# Substitutions in a minibinder against a CENP-V/GFA domain protein

The target was a CENP-V/GFA domain-containing protein from Alphaproteobacteria.

Target sequence: MRGHCLCGAIAFEVDGPAQACVVCHCESCRRQCSAPMTSYIGVLNGQWRWLSKLPKVFNSSPGVERTFCDHCGTPLSFRSKNMSDVMHFFAAAMEEPEKFAPTLHVAFEEKLPWLKLADNLPTRFGPDYTKD

Starting binder sequence: SLKKLSPESQEILRQILELLIALRQAKQSGASEDTIRRLYKAIYKLLRKLMRKNNLDADEIAEQLFALPRSAGYSEEAVKRYTKMARRFAAFVF

Folding the sequences together gives this model.
Amino acid sequence: MRGHCLCGAIAFEVDGPAQACVVCHCESCRRQCSAPMTSYIGVLNGQWRWLSKLPKVFNSSPGVERTFCDHCGTPLSFRSKNMSDVMHFFAAAMEEPEKFAPTLHVAFEEKLPWLKLADNLPTRFGPDYTKD
Amino acid sequence: SLKKLSPESQEILRQILELLIALRQAKQSGASEDTIRRLYKAIYKLLRKLMRKNNLDADEIAEQLFALPRSAGYSEEAVKRYTKMARRFAAFVF
Repeated sequence: MRGHCLCGAIAFEVDGPAQACVVCHCESCRRQCSAPMTSYIGVLNGQWRWLSKLPKVFNSSPGVERTFCDHCGTPLSFRSKNMSDVMHFFAAAMEEPEKFAPTLHVAFEEKLPWLKLADNLPTRFGPDYTKD
Repeated sequence: SLKKLSPESQEILRQILELLIALRQAKQSGASEDTIRRLYKAIYKLLRKLMRKNNLDADEIAEQLFALPRSAGYSEEAVKRYTKMARRFAAFVF
């Protein structure tokens, strides 16, 4: 399964199933994509690769890398040292984004109040401080 | 090593602790989801400000909170609880 930026200069490949497909409402993902919400897939290291030139990296905070195409600006992925085994690709960058239907809303406490959702997906607040 | 914070940053850290205490009390009292959501958002806002200004990660936030003077009357158990809560919130900020 493949994805790419708007101009095609940055492309990637994902082998096997996504570990997670979620809608994220957190401010950081909203700012990275300039969007009211984002959807992303989690992929284990060793099951993804860049196919062409490497994306540009922005370190948005300590231990967090956010990637984008330096030609067209398309945001592509992020990863955190707190989840070092997983890469997150924005589902909208996949060639067939319809195959990555989200199953969960995360960071729901930061959902924009004017965003009205009709799905029946479960919702979660960001940190579950009762369990890791 | 423990990074030395400015007085302004130490005050933000104290405000984060107060919000974590308020969050626990609100959950224990059965506060509305909207009240809980507002507390989460307030905690994130202060954490993002503190972590970006000082280039701190979640482990460093926990260390800073644990090192706050206990002269404010918090028990060791309470400090440990809120340090763990703060680390989880900070790990989510990315």

All structures were computed models, and the effects on binding were predicted from their interfaces rather than measured.

1. R37V, in helix 2 of the binder, left predicted binding about the same. The arginine had packed against target E109; valine kept that contact and also reached target F125. The long, positively charged side chain therefore seemed dispensable, even beside a glutamate, but valine offered no clear advantage and the starting binder remained the parent sequence.

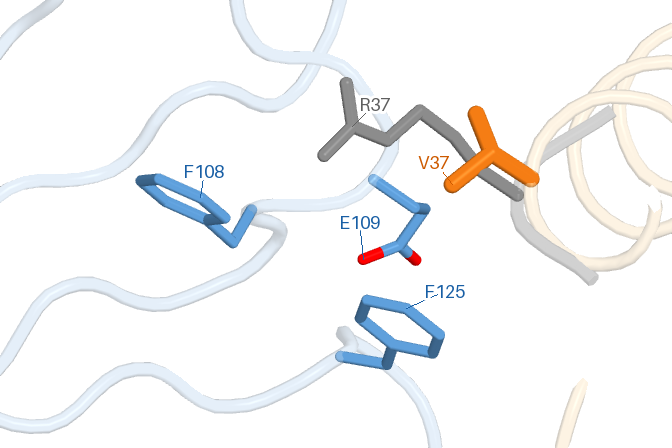
R37V beside target F108, E109 and F125, with the old side chain in gray, the new one in orange and target residues in blue. Each close-up shows one of several predicted models, with close polar atoms joined by dashes; the discussion ignores those that don't recur across predictions.

2. L56T, in a binder loop, made no appreciable difference to the prediction. Leucine and threonine both only grazed target P62, so there was probably little to gain or lose there. Salt bridges appeared elsewhere, from binder K27 to target D128 and from binder D59 to target K81, without a net benefit. L56 was kept.

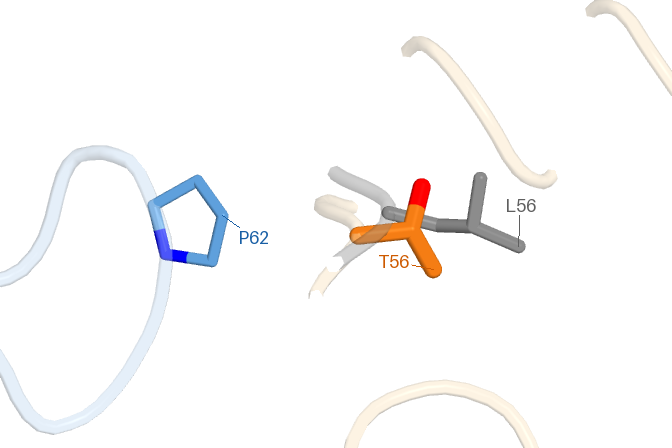
L56T shown with target P62.

3. E33D, in helix 2, was also predicted to be neutral. Aspartate preserved the charge but, being one methylene shorter, all but lost the glutamate's packing against target F125. That particular contact apparently contributed little, and the parent sequence stayed as it was.

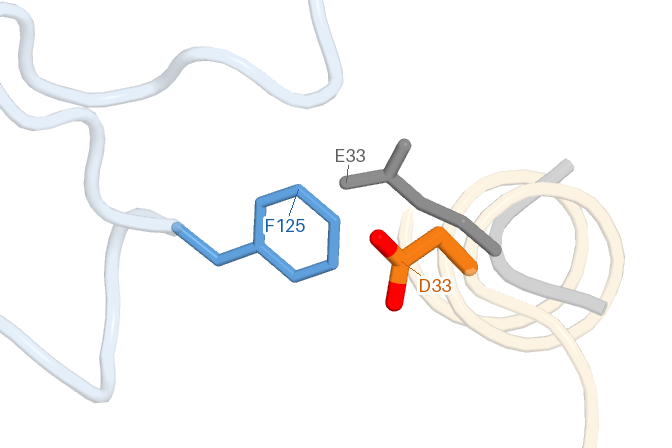
E33D shown with target F125.

4. R37A gave a predicted gain in binding. Alanine packed against target F125 where arginine had lain against target E109, and binder Y40, a helical turn away, picked up a contact with target D128. Valine had also removed the charge and reached F125 without helping, so the likelier explanation was alanine's small size or its greater preference for a helix. This design became the parent sequence.

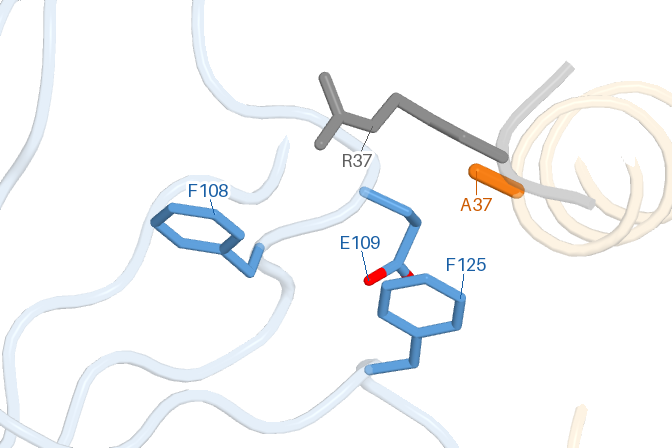
R37A with target F108, E109 and F125.

5. Y40K, in helix 2, caused a large predicted loss and was dropped. The tyrosine had rested on target F125, P127 and D128 and hydrogen-bonded to D128. The lysine design could not be placed reliably on the target, so it offered no new contacts to interpret. Presumably a flexible, charged chain was a poor replacement for a broad ring against this loop.

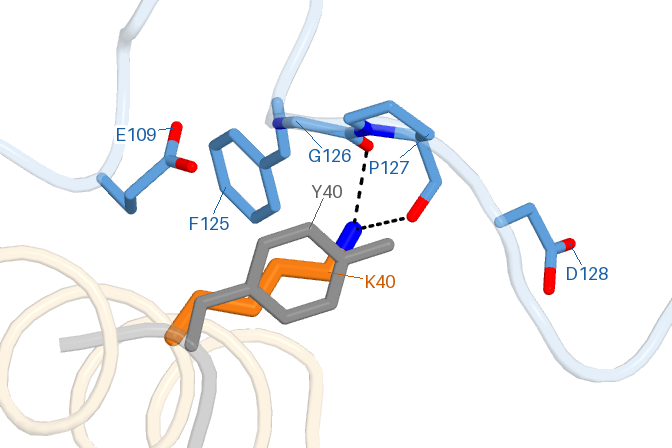
Y40K with target E109 and the stretch from F125 to D128.

6. With F89R, in helix 4, the binder was predicted to bind far more weakly. Phenylalanine had packed against target P127, a familiar pairing of an aromatic face with a proline ring. No dependable binding arrangement emerged for the arginine design, which suggested that this nonpolar contact tolerated a charged replacement badly. F89 stayed.

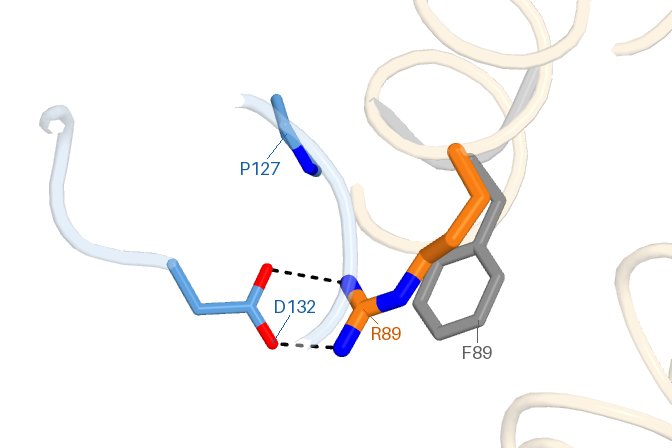
F89R with target P127 and D132.

7. F94H, at the binder's C terminus, was predicted to tighten binding. In the parent sequence, phenylalanine had touched target S61 and V64. Histidine packed against target C26, V64 and F78, while its backbone hydrogen-bonded to target S60 and R66. Binder R52 also gained hydrogen bonds to target S28 and the S60 backbone, although binder Y44 lost its hold on target E109. A smaller, more polar ring may have seated the terminus better on this partly polar surface. The substitution was carried forward alongside R37A.

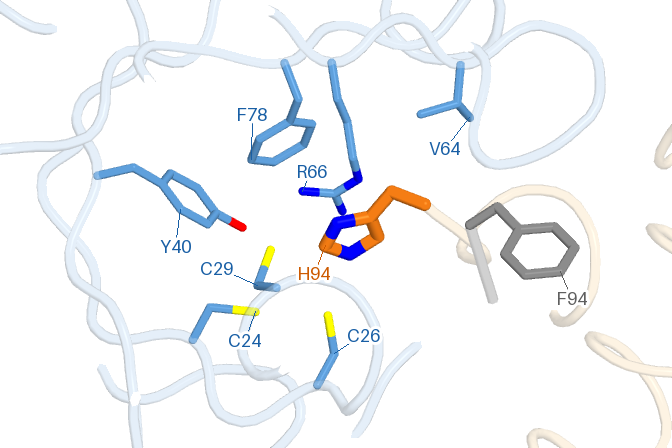
F94H among target residues including C24, C26, V64, R66 and F78.

8. Y40G brought a predicted loss and was not kept. The tyrosine had covered target E109, F125 and G126, whereas glycine merely brushed target Y129. Binder K27 and I36 made new contacts with Y129, but binder F92 came away from target A107. The new contacts apparently could not make up for the missing ring, and glycine may also have made helix 2 less stable.

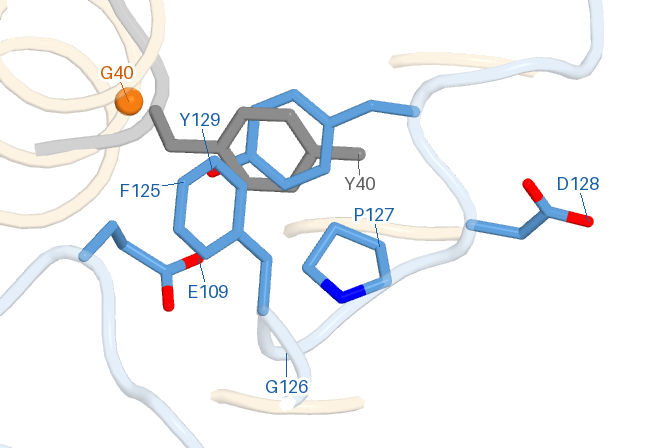
Y40G with target E109 and residues F125 through Y129.

9. The design carrying D57I, in a binder loop, was predicted to bind more weakly. Aspartate had packed against target K81 and formed a salt bridge with it; isoleucine lay against target P62 instead. Binder R52 lost its hydrogen bond to target S28, while new ones joined binder Y44 to target E109 and the backbone of binder A58 to target N82. The charge pair was probably worth more than the nonpolar contact that replaced it, and D57 was retained.

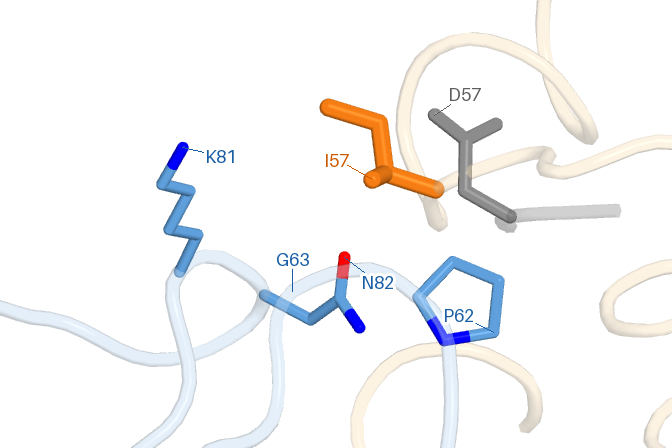
D57I with target P62, G63, K81 and N82.

10. H94I resulted in a predicted loss. Isoleucine packed against target P62 and V64, giving up histidine's contacts with target C26 and F78 and the backbone hydrogen bonds to target S60 and R66. The bond from binder R52 to target S28 disappeared too. A branched aliphatic group seemed to position the terminus less well than the flat imidazole, so the parent sequence kept H94.

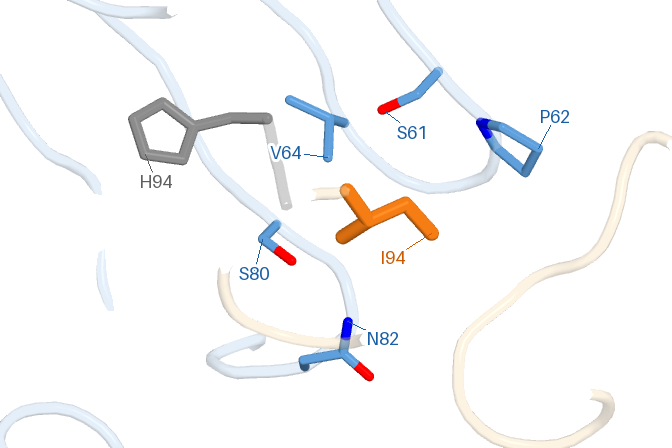
H94I, with the old binder laid onto the new pose, beside target S61, P62, V64, S80 and N82.

11. Y44M, in helix 2, produced a predicted gain. Tyrosine had packed against target G126 and hydrogen-bonded to its backbone, yet methionine made only glancing contact with target E109 and E110. The contacts did not explain the improvement, though a slimmer, flexible side chain might have been easier to accommodate. Y44M joined R37A and F94H in the parent sequence.

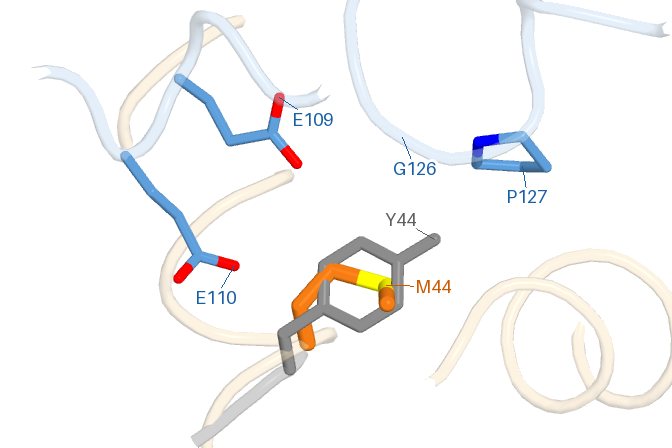
Y44M with target E109, E110, G126 and P127.

12. Predicted binding was essentially unchanged by R81Y, in helix 4 of the binder. Neither side chain made a consistent contact with the target, which probably accounted for the indifference. Elsewhere, binder K27 and R88 formed salt bridges with target D128 and binder R52 packed against target S61, with no overall benefit. The substitution was left out.

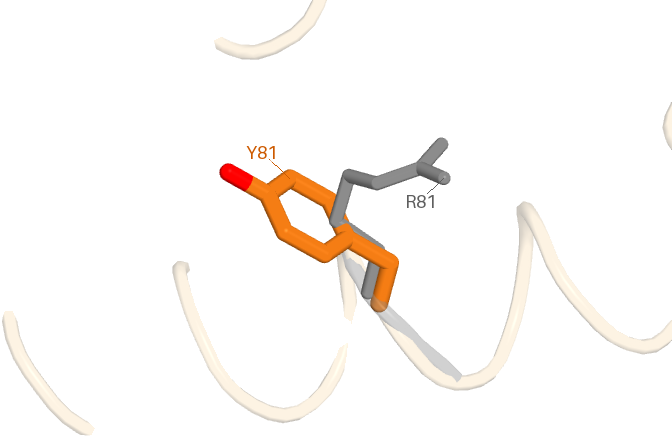
R81Y on the binder, with no target residue near enough to be drawn.

13. E33K gave neither a predicted gain nor a loss. Lysine packed against target F125, as glutamate had, and added a hydrogen bond to target T123. Having accepted both a shorter side chain and a reversed charge, position 33 looked like a permissive edge of the interface. The parent sequence retained glutamate.

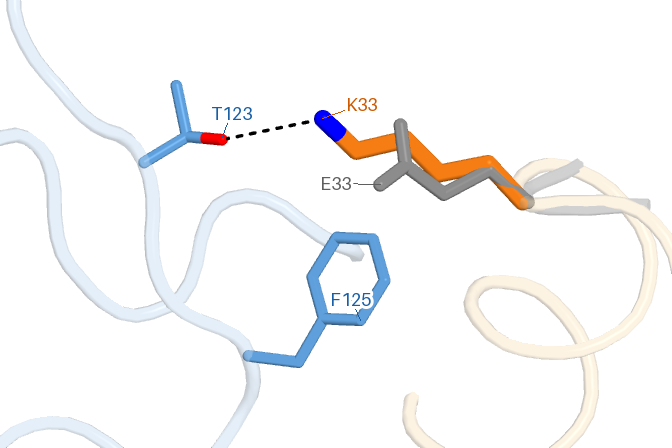
E33K beside target T123 and F125.

14. R48N, in helix 2, weakened predicted binding. Arginine had formed salt bridges with target E27 and E110, while the short, neutral asparagine made neither and only skimmed target S28 and S61. These acidic residues most likely called for a side chain with both reach and positive charge, and R48 stayed in place.

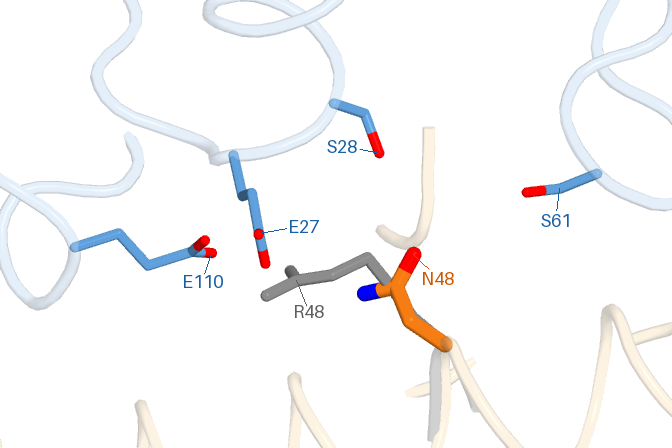
R48N with target E27, S28, S61 and E110.

15. The Y40F design was predicted to bind about as well as the parent sequence. Phenylalanine kept the packing against target E109, F125 and G126 and added Y129, but lost the contacts with target P127 and D128, including the hydrogen bond. Taken with the glycine and lysine designs, this pointed to the ring as the important feature and the hydroxyl as optional. Tyrosine was kept.

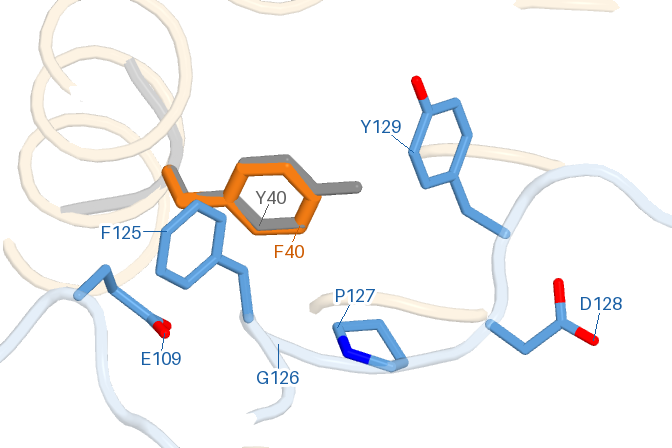
Y40F with target E109 and the segment from F125 to Y129.

16. V93I, in the binder's terminal loop, had no clear predicted effect. Both side chains sat at the limit of contact with target S61 and V64, so the extra carbon seemed to fill nothing useful. Binder H94 regained packing against target V64 and a backbone hydrogen bond to target R66, and binder K27 paired with target D128, but the design did not displace the parent sequence.

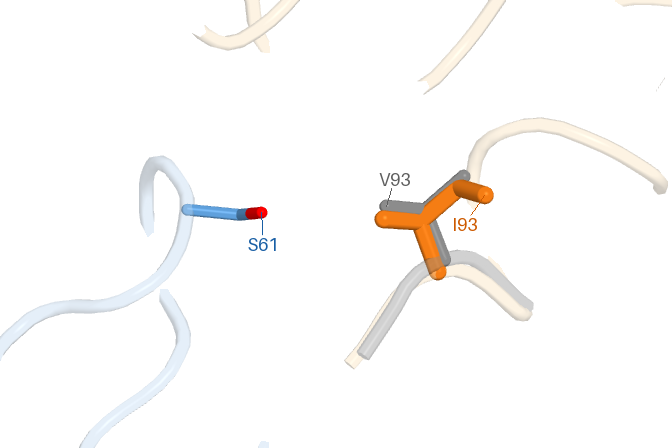
V93I shown with target S61.

17. Y40K, now made on the R37A/Y44M/F94H parent sequence, led to a large predicted loss and was rejected. This time the lysine could be placed: it packed against target E109 and F125 and formed a salt bridge with target D128. However, the tyrosine's packing against target G126 and P127 was gone, as was the contact between binder I36 and target F125. The salt bridge apparently could not stand in for the ring. Lysine's losses were larger than glycine's, albeit in different backgrounds, which suggested an added cost for partly burying a charge.

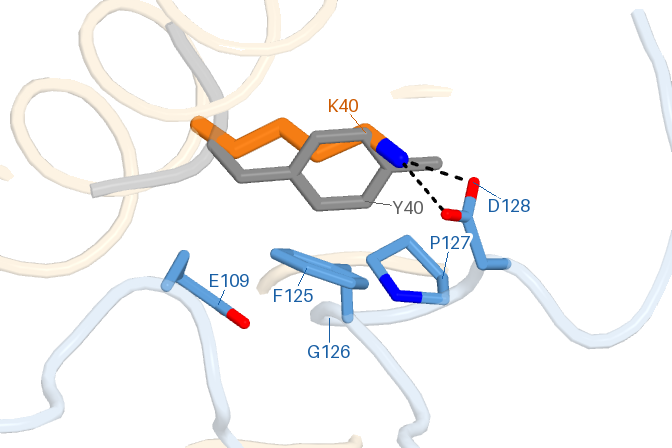
Y40K beside target E109, F125, G126, P127 and D128.

The best design overall was design 11, which carried R37A/Y44M/F94H. It was predicted to bind far more tightly than the starting binder, and its interface was modelled with confidence.

Final binder sequence: SLKKLSPESQEILRQILELLIALRQAKQSGASEDTIARLYKAIMKLLRKLMRKNNLDADEIAEQLFALPRSAGYSEEAVKRYTKMARRFAAFVH

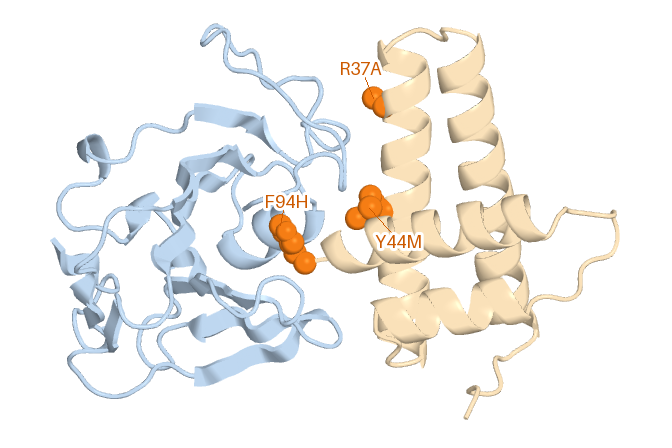
The final complex, with the target in pale blue, the binder in pale orange and the side chains that differ from the start as orange spheres.

Taken together, the predictions favored a binder that laid aromatic rings against the target loop from F125 to D128. Binder position 40 needed such a ring, with tyrosine and phenylalanine about equal, and position 89 did far better with phenylalanine against target P127 than with arginine. Binder F92 covered target A107, G126 and P127 in the same patch, although it was never substituted. Beyond this patch, the predictions favored complementary charges, with binder R48 reaching target E27 and E110 and binder D57 paired with target K81.

Among the residues tried, the preferred ones were a small alanine at binder position 37, methionine at 44 for reasons the contacts left unclear, and histidine at 94. In the final model that histidine lay against target C26 and F78, while binder R52 hydrogen-bonded to target S28, S61 and the S60 backbone. Binder positions 33, 56, 81 and 93 were indifferent to the substitutions tested. The changes to avoid were, above all, a positive charge in place of the ring at 40 or 89, followed by glycine at 40, isoleucine at 94, and substitutions that broke the salt bridges at 48 or 57.